# Mutating a minibinder against a Mobiluncus head decoration protein

The surface this binder covers on the Mobiluncus head decoration protein combines a strand near the start of the chain, parts of several other strands, and neighboring loops. All structures and outcomes here are computed, with no affinity measured.

Target sequence: MPIYEPVEQVELTEKLPAWVYFDERRDRDTITIKTAGLTREADGRIKAGAALVQDTDGAYKAAPAGTSEKPTIAAGLLLFDVYAPEGASTVPGVLFTRGTVAKTMPKLTANVALPATIRVK

Starting binder, 68 residues: SEAVEELRDIAKDLPGTMQGFRVPPEDYDELLAEAKDNILTLDLPDGGTASVTIDKKKKLVWVQKLRQ

In silico complex, binder last:
Amino acid sequence: MPIYEPVEQVELTEKLPAWVYFDERRDRDTITIKTAGLTREADGRIKAGAALVQDTDGAYKAAPAGTSEKPTIAAGLLLFDVYAPEGASTVPGVLFTRGTVAKTMPKLTANVALPATIRVK
Amino acid sequence: SEAVEELRDIAKDLPGTMQGFRVPPEDYDELLAEAKDNILTLDLPDGGTASVTIDKKKKLVWVQKLRQ
């Protein structure tokens, strides 16, 4: 029996987002995500579909807006909702890097583009 | 470590939720020392991965099974 006392819980979906048609499972990355710049829902979730780029320390962060001349190319999209506890500077997550998404995917930040490994159909 | 192995055992049976645990202070300190940026990544026996997030404000340890 575990000796640790469970005190709080957050329900997260176990299913792929409906807008993911195909996900190359072997190309998923388990990553550390910096929470600054990401939208937290009222319940504390960061929603799947957030576009991320790798920071210089190897962690990932919200893809910053680009320009029409120099768009930001995302490294990938957050694949599953994650809970960001109040005050947490980083959270773990799964990066979607290769596959096919529906045109109904969440809107990207201005002038952020998907990598060539992700197709929109 | 013994705290890491206890969390691994907990994580293998977690449903699709993120669960926060109160842990003894010595285990909390051990986990904090092993974490990188307050996060531990655990390989599970079934080939899955779990994530442990140390919440310093609440003094809780959050465990989440990552979908792969």

## Alanine in place of Gly20, threonine in place of Lys56

Binder Gly20 sits in the first strand and Lys56 in a loop. The starting design has no reliable pose, so their contacts are unknown. Together, the mutations are predicted to stabilize the complex, and this variant becomes the running best.

Ala20 forms backbone hydrogen bonds with target Val7 and Glu8 and packs against Glu8, while Thr56 grazes target Gly87. Replacing flexible glycine may help the strands pair, but neither mutation is tested alone.

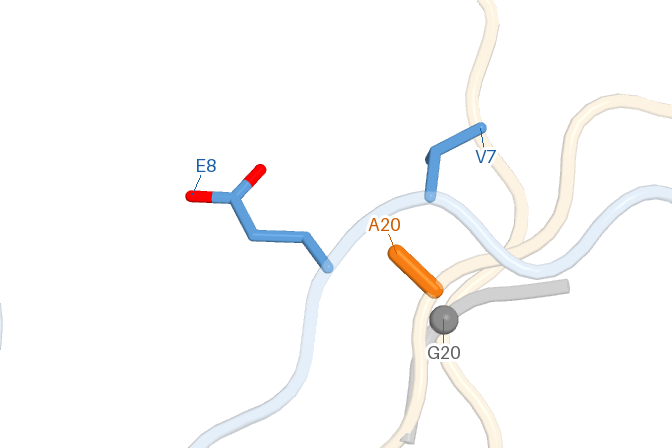
Alanine in place of Gly20 near target Val7 and Glu8, with old side chains gray, new ones orange and target residues blue. Throughout, dashed lines are the polar contacts of just the one model drawn; only those that persist from model to model count as bonds in the text.

## Arginine in place of Lys58

Binder Lys58, in a loop, only brushes target Glu8. Arginine is predicted to stabilize the complex and is carried forward.

Arg58 forms a salt bridge with Glu8, probably because its broad guanidinium group reaches the carboxylate more easily. Binder Thr56 also gains a backbone hydrogen bond with target Gly87, though Gln19 and Lys57 lose packing contacts.

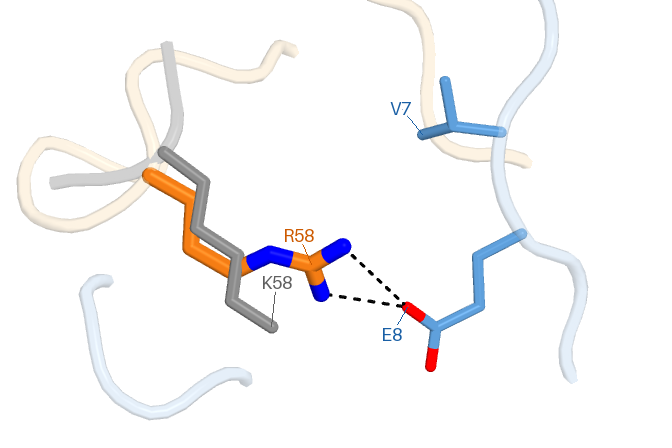
Arginine in place of Lys58, with target Val7 and Glu8.

## Isoleucine in place of Leu66

Leu66, in the binder's terminal loop, rests on target Pro92. Predicted stability is about the same with isoleucine, so leucine stays. Ile66 makes only glancing contact with target Thr30 and Pro92, suggesting that a close fit here matters little.

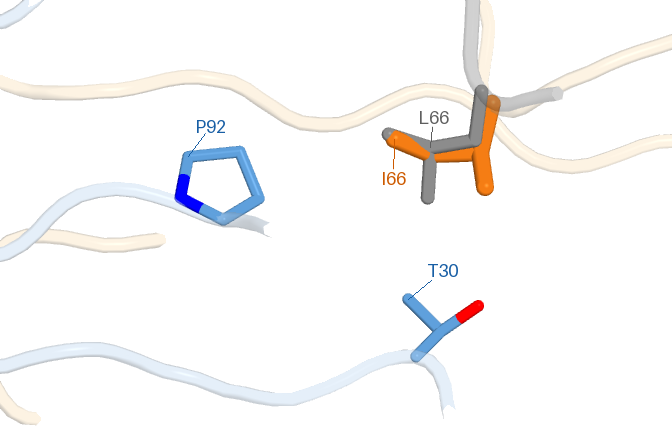
Isoleucine in place of Leu66, with target Thr30 and Pro92.

## Valine in place of Thr17

Thr17, in the binder's first strand, packs against target Glu11. Valine is predicted to stabilize the complex, and the running best now includes it.

Val17 lies against target Gln9 instead, and binder Gln19 gains a hydrogen bond and packing with that same residue. Binder Ile10 and Met18 lose contact with target Tyr4 and Leu12, respectively. Valine keeps threonine's strand-favoring branched shape without the hydroxyl, which may settle this strand against the target's.

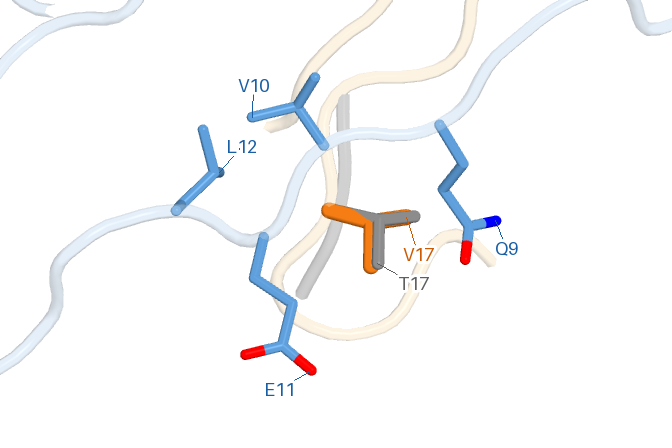
Valine in place of Thr17, with target Gln9 through Leu12.

## Methionine in place of Trp62

From the binder's fourth strand, Trp62 contacts target Glu8, Val10, Tyr83 and Pro85. Methionine is predicted to destabilize the complex severely and is dropped.

Met62 keeps only Tyr83 and Pro85. The broad indole ring apparently bridges two segments of the target in a way a thin, flexible chain cannot.

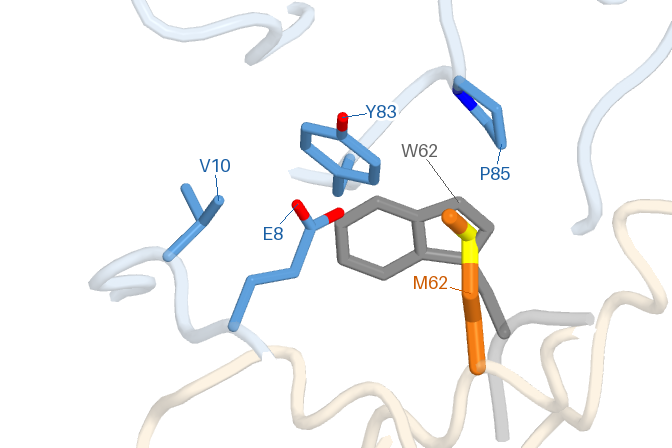
Methionine in place of Trp62, with target Glu8, Val10, Tyr83 and Pro85.

## Leucine in place of Ile39

Ile39, in the binder's second strand, covers target Thr90, Val91 and Pro92. Leucine leaves predicted stability essentially unchanged and is not kept. It loses Pro92 but holds the other two, so either hydrophobic shape seems adequate.

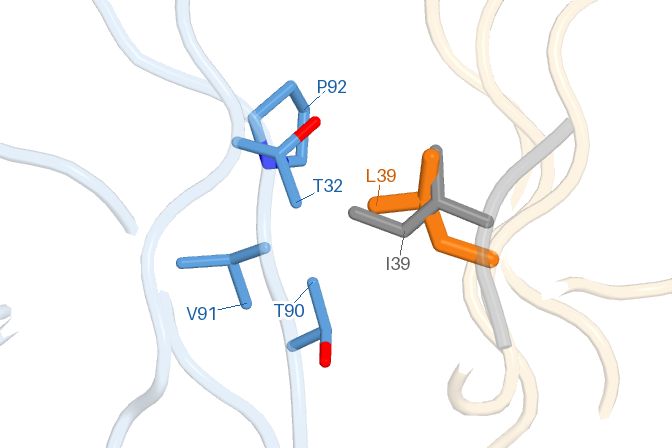
Leucine in place of Ile39, with target Thr32, Thr90, Val91 and Pro92.

## Isoleucine in place of Thr53

Thr53, in the binder's third strand, lightly touches target Ala88, Thr90 and Pro92. The prediction hardly moves, and threonine remains. Ile53 packs more closely on Ala88 and Pro92, but that added contact brings no evident benefit.

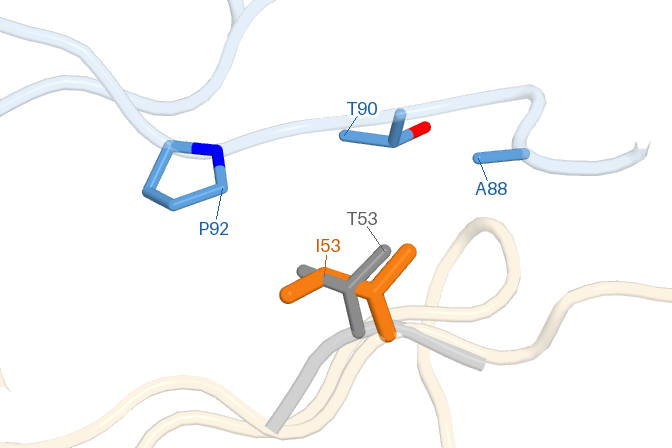
Isoleucine in place of Thr53, with target Ala88, Thr90 and Pro92.

## Isoleucine in place of Lys65, histidine in place of Arg67

Binder Lys65, in the fourth strand, skims target Leu12. Arg67, in the following loop, hydrogen-bonds to the backbone of target Glu14, packs on Glu14 and Phe80, and sits near the like-charged Arg28. The pair is predicted to destabilize the complex and is discarded.

Ile65 has no lasting target contact, and His67 retains only the Glu14 packing. Losing arginine's reach could explain the result, though the mutations cannot be separated.

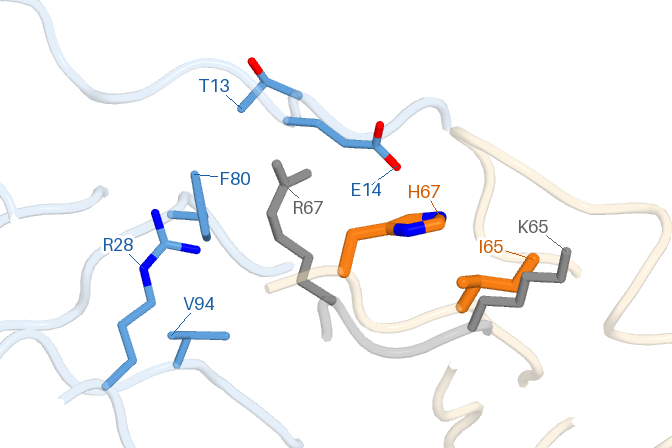
Histidine in place of Arg67 and isoleucine in place of Lys65, with target residues including Glu14, Arg28 and Phe80.

## Tyrosine in place of Glu2, isoleucine in place of Leu66

Glu2, in the binder's first helix, has no persistent target contact, while Leu66 now rests on target Thr30 and Pro92. This variant is predicted to be about as stable as the running best, which stands. Tyr2 also finds no steady partner, and Ile66 reproduces leucine's contacts.

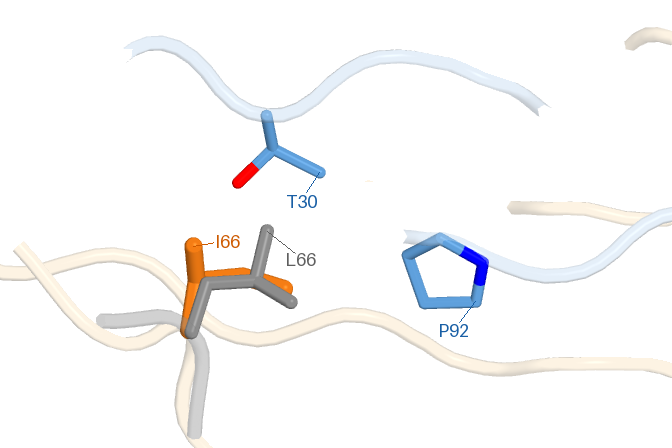
Isoleucine in place of Leu66 in the double variant, with target Thr30 and Pro92.

## Glutamine in place of Leu66

A polar side chain replaces the binder leucine that contacts target Thr30 and Pro92. The predicted effect is neutral, and leucine is retained. Gln66 packs on Thr30 and hydrogen-bonds to it, but leaves Pro92, and binder Arg67 loses its bond to target Glu14. These changes may cancel.

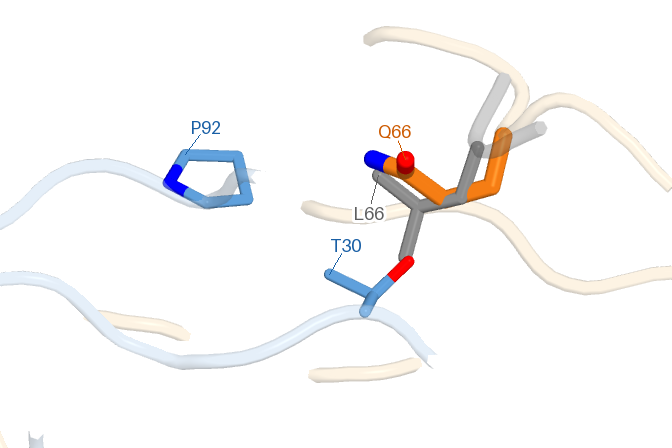
Glutamine in place of Leu66, with target Thr30 and Pro92.

## Serine in place of Val17, tyrosine in place of Gln68

Binder Val17 packs against target Gln9, and the terminal Gln68 grazes target Arg28. The combination is predicted to destabilize the complex greatly, so neither mutation is kept.

Ser17 touches target Gln9 and Glu11, while Tyr68 makes no steady contact. Binder Met18, Asn38 and Asp55 each lose an interaction. Serine's weaker strand preference is a plausible cause, but tyrosine may contribute.

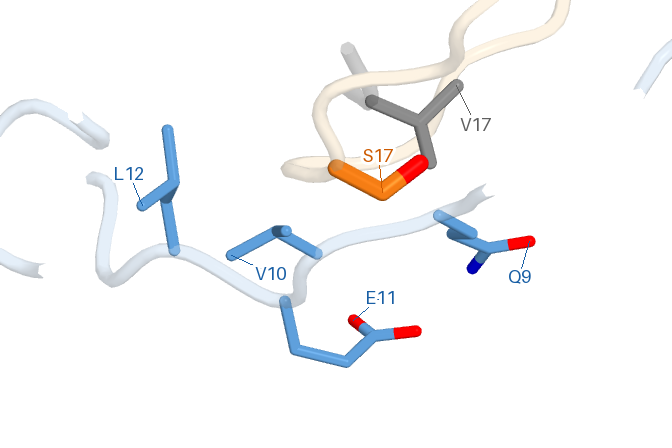
Serine in place of Val17 in the double variant, with target Gln9 through Leu12.

## Serine in place of Asp55

Asp55, in the binder's third strand, lies against target Gly87. Serine is predicted to destabilize the complex, and aspartate stays.

Ser55 hydrogen-bonds to the backbone of target Glu86, but binder Phe21, Gln64 and Arg67 lose contacts with target Glu5, Leu12 and Glu14, respectively. Aspartate may help position the binder as a whole.

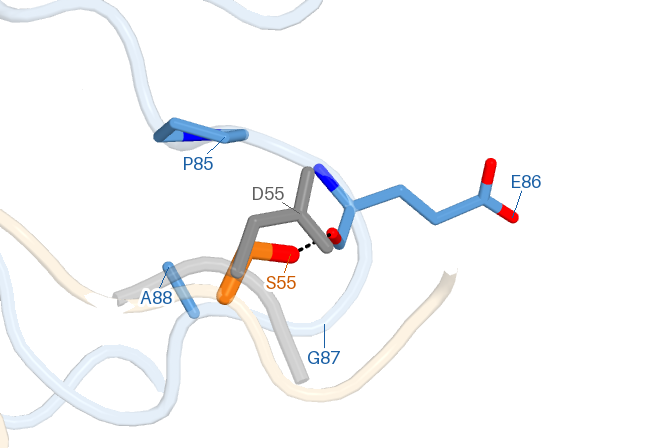
Serine in place of Asp55, with target Pro85 through Ala88.

## Alanine in place of Val17, phenylalanine in place of Lys57

Binder Val17 contacts target Gln9, and Lys57, in a loop, forms a salt bridge with target Glu86. A large predicted destabilization of the complex rules this variant out.

No reliable pose remains. Alanine lacks valine's branching and phenylalanine cannot form the salt bridge, so either or both could be responsible.

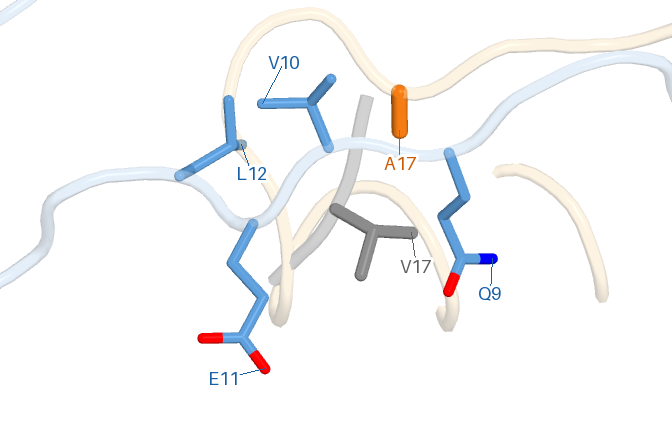
Alanine in place of Val17, overlaid on the earlier design's pose, with target Gln9 through Leu12.

## Lysine in place of Asp55

This mutation reverses the charge of the binder residue resting on target Gly87. It is predicted to destabilize the complex sharply and is not adopted.

The variant cannot be placed on the target with confidence. Taken with the serine result, this suggests that aspartate's compact, negative side chain suits the position, perhaps by organizing the adjacent binder loop containing Lys57 and Arg58.

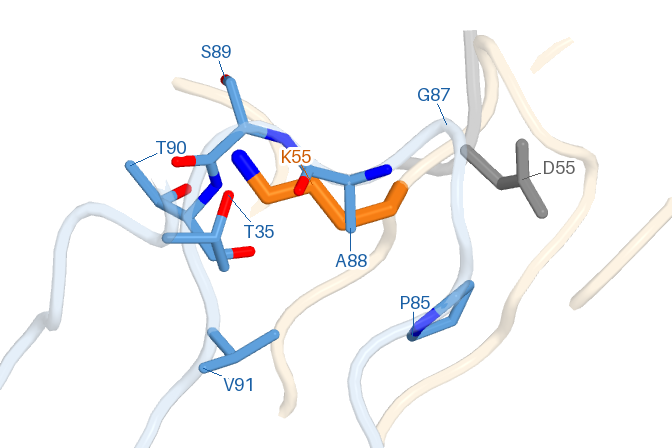
Lysine in place of Asp55, overlaid on the earlier design's pose, with target Thr35, Pro85 and Gly87 through Val91.

## Arginine in place of Glu6, phenylalanine in place of Ser51

Glu6, in the binder's first helix, packs on target Tyr4, and Ser51, in its third strand, on target Pro92. Predicted stability stays level, and the running best is unchanged.

Arg6 adds a hydrogen bond to Tyr4, and Phe51 covers target Thr30 as well as Pro92. Possibly offsetting this, binder Ile39 loses Pro92 and Arg67 loses its hydrogen bond to target Glu14.

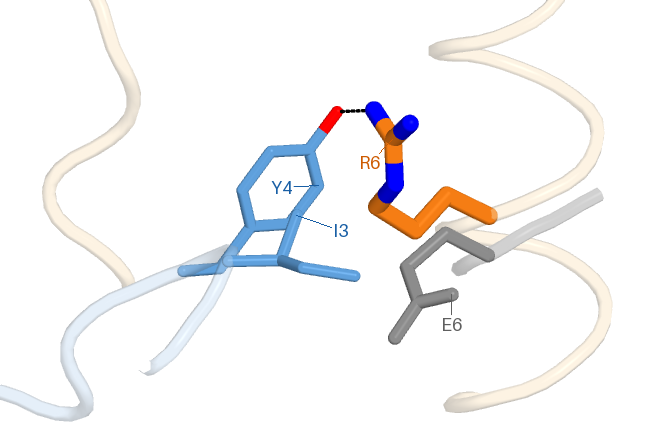
Arginine in place of Glu6 in the double variant, with target Ile3 and Tyr4.

## Methionine in place of Leu66

Binder Leu66 sits against target Thr30 and Pro92. Methionine makes no appreciable difference to predicted stability and is not retained. It keeps both contacts, consistent with a tolerant position.

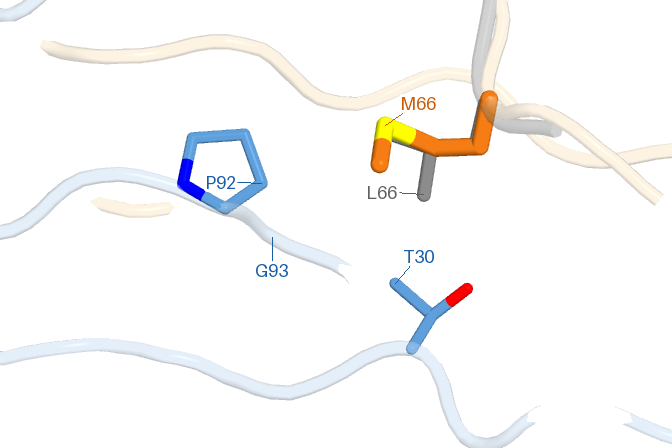
Methionine in place of Leu66, with target Thr30, Pro92 and Gly93.

## The best design

The overall best carries Val17, Ala20, Thr56 and Arg58. It has a confidently modelled interface and is predicted to form a far more stable complex than the starting design.

Final sequence: SEAVEELRDIAKDLPGVMQAFRVPPEDYDELLAEAKDNILTLDLPDGGTASVTIDTKRKLVWVQKLRQ

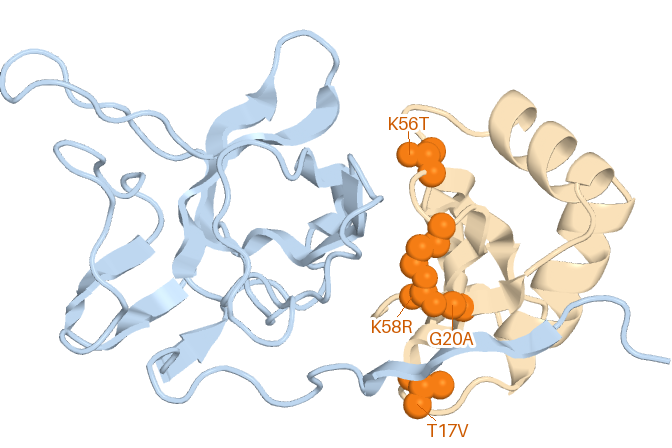
The final complex, with the target pale blue, the binder pale orange and the mutated side chains as orange spheres.

## What this target wants from a binder

The predictions favor backbone pairing of binder residues 16 to 22 with the target's Glu5 to Leu12 stretch. Branched, nonpolar valine suits binder position 17, and Ala20 is favored together with Thr56, whose backbone bonds to target Gly87.

Beside that pairing, the models favor tryptophan at binder position 62, spanning target Glu8, Val10, Tyr83 and Pro85, along with arginine at 58 for target Glu8 and aspartate at 55. Binder Lys57 and Arg67 look worth keeping, though each is changed only in a double variant. Binder Leu7, Phe21, Val23 and Pro24 pack around target Tyr4 but are untested.

The predictions argue against methionine at 62, serine or especially lysine at 55 and, less certainly, small unbranched residues at 17. Binder positions 39, 51, 53 and 66, around target Pro92, tolerate the substitutions tried, with no predicted gain from extra packing.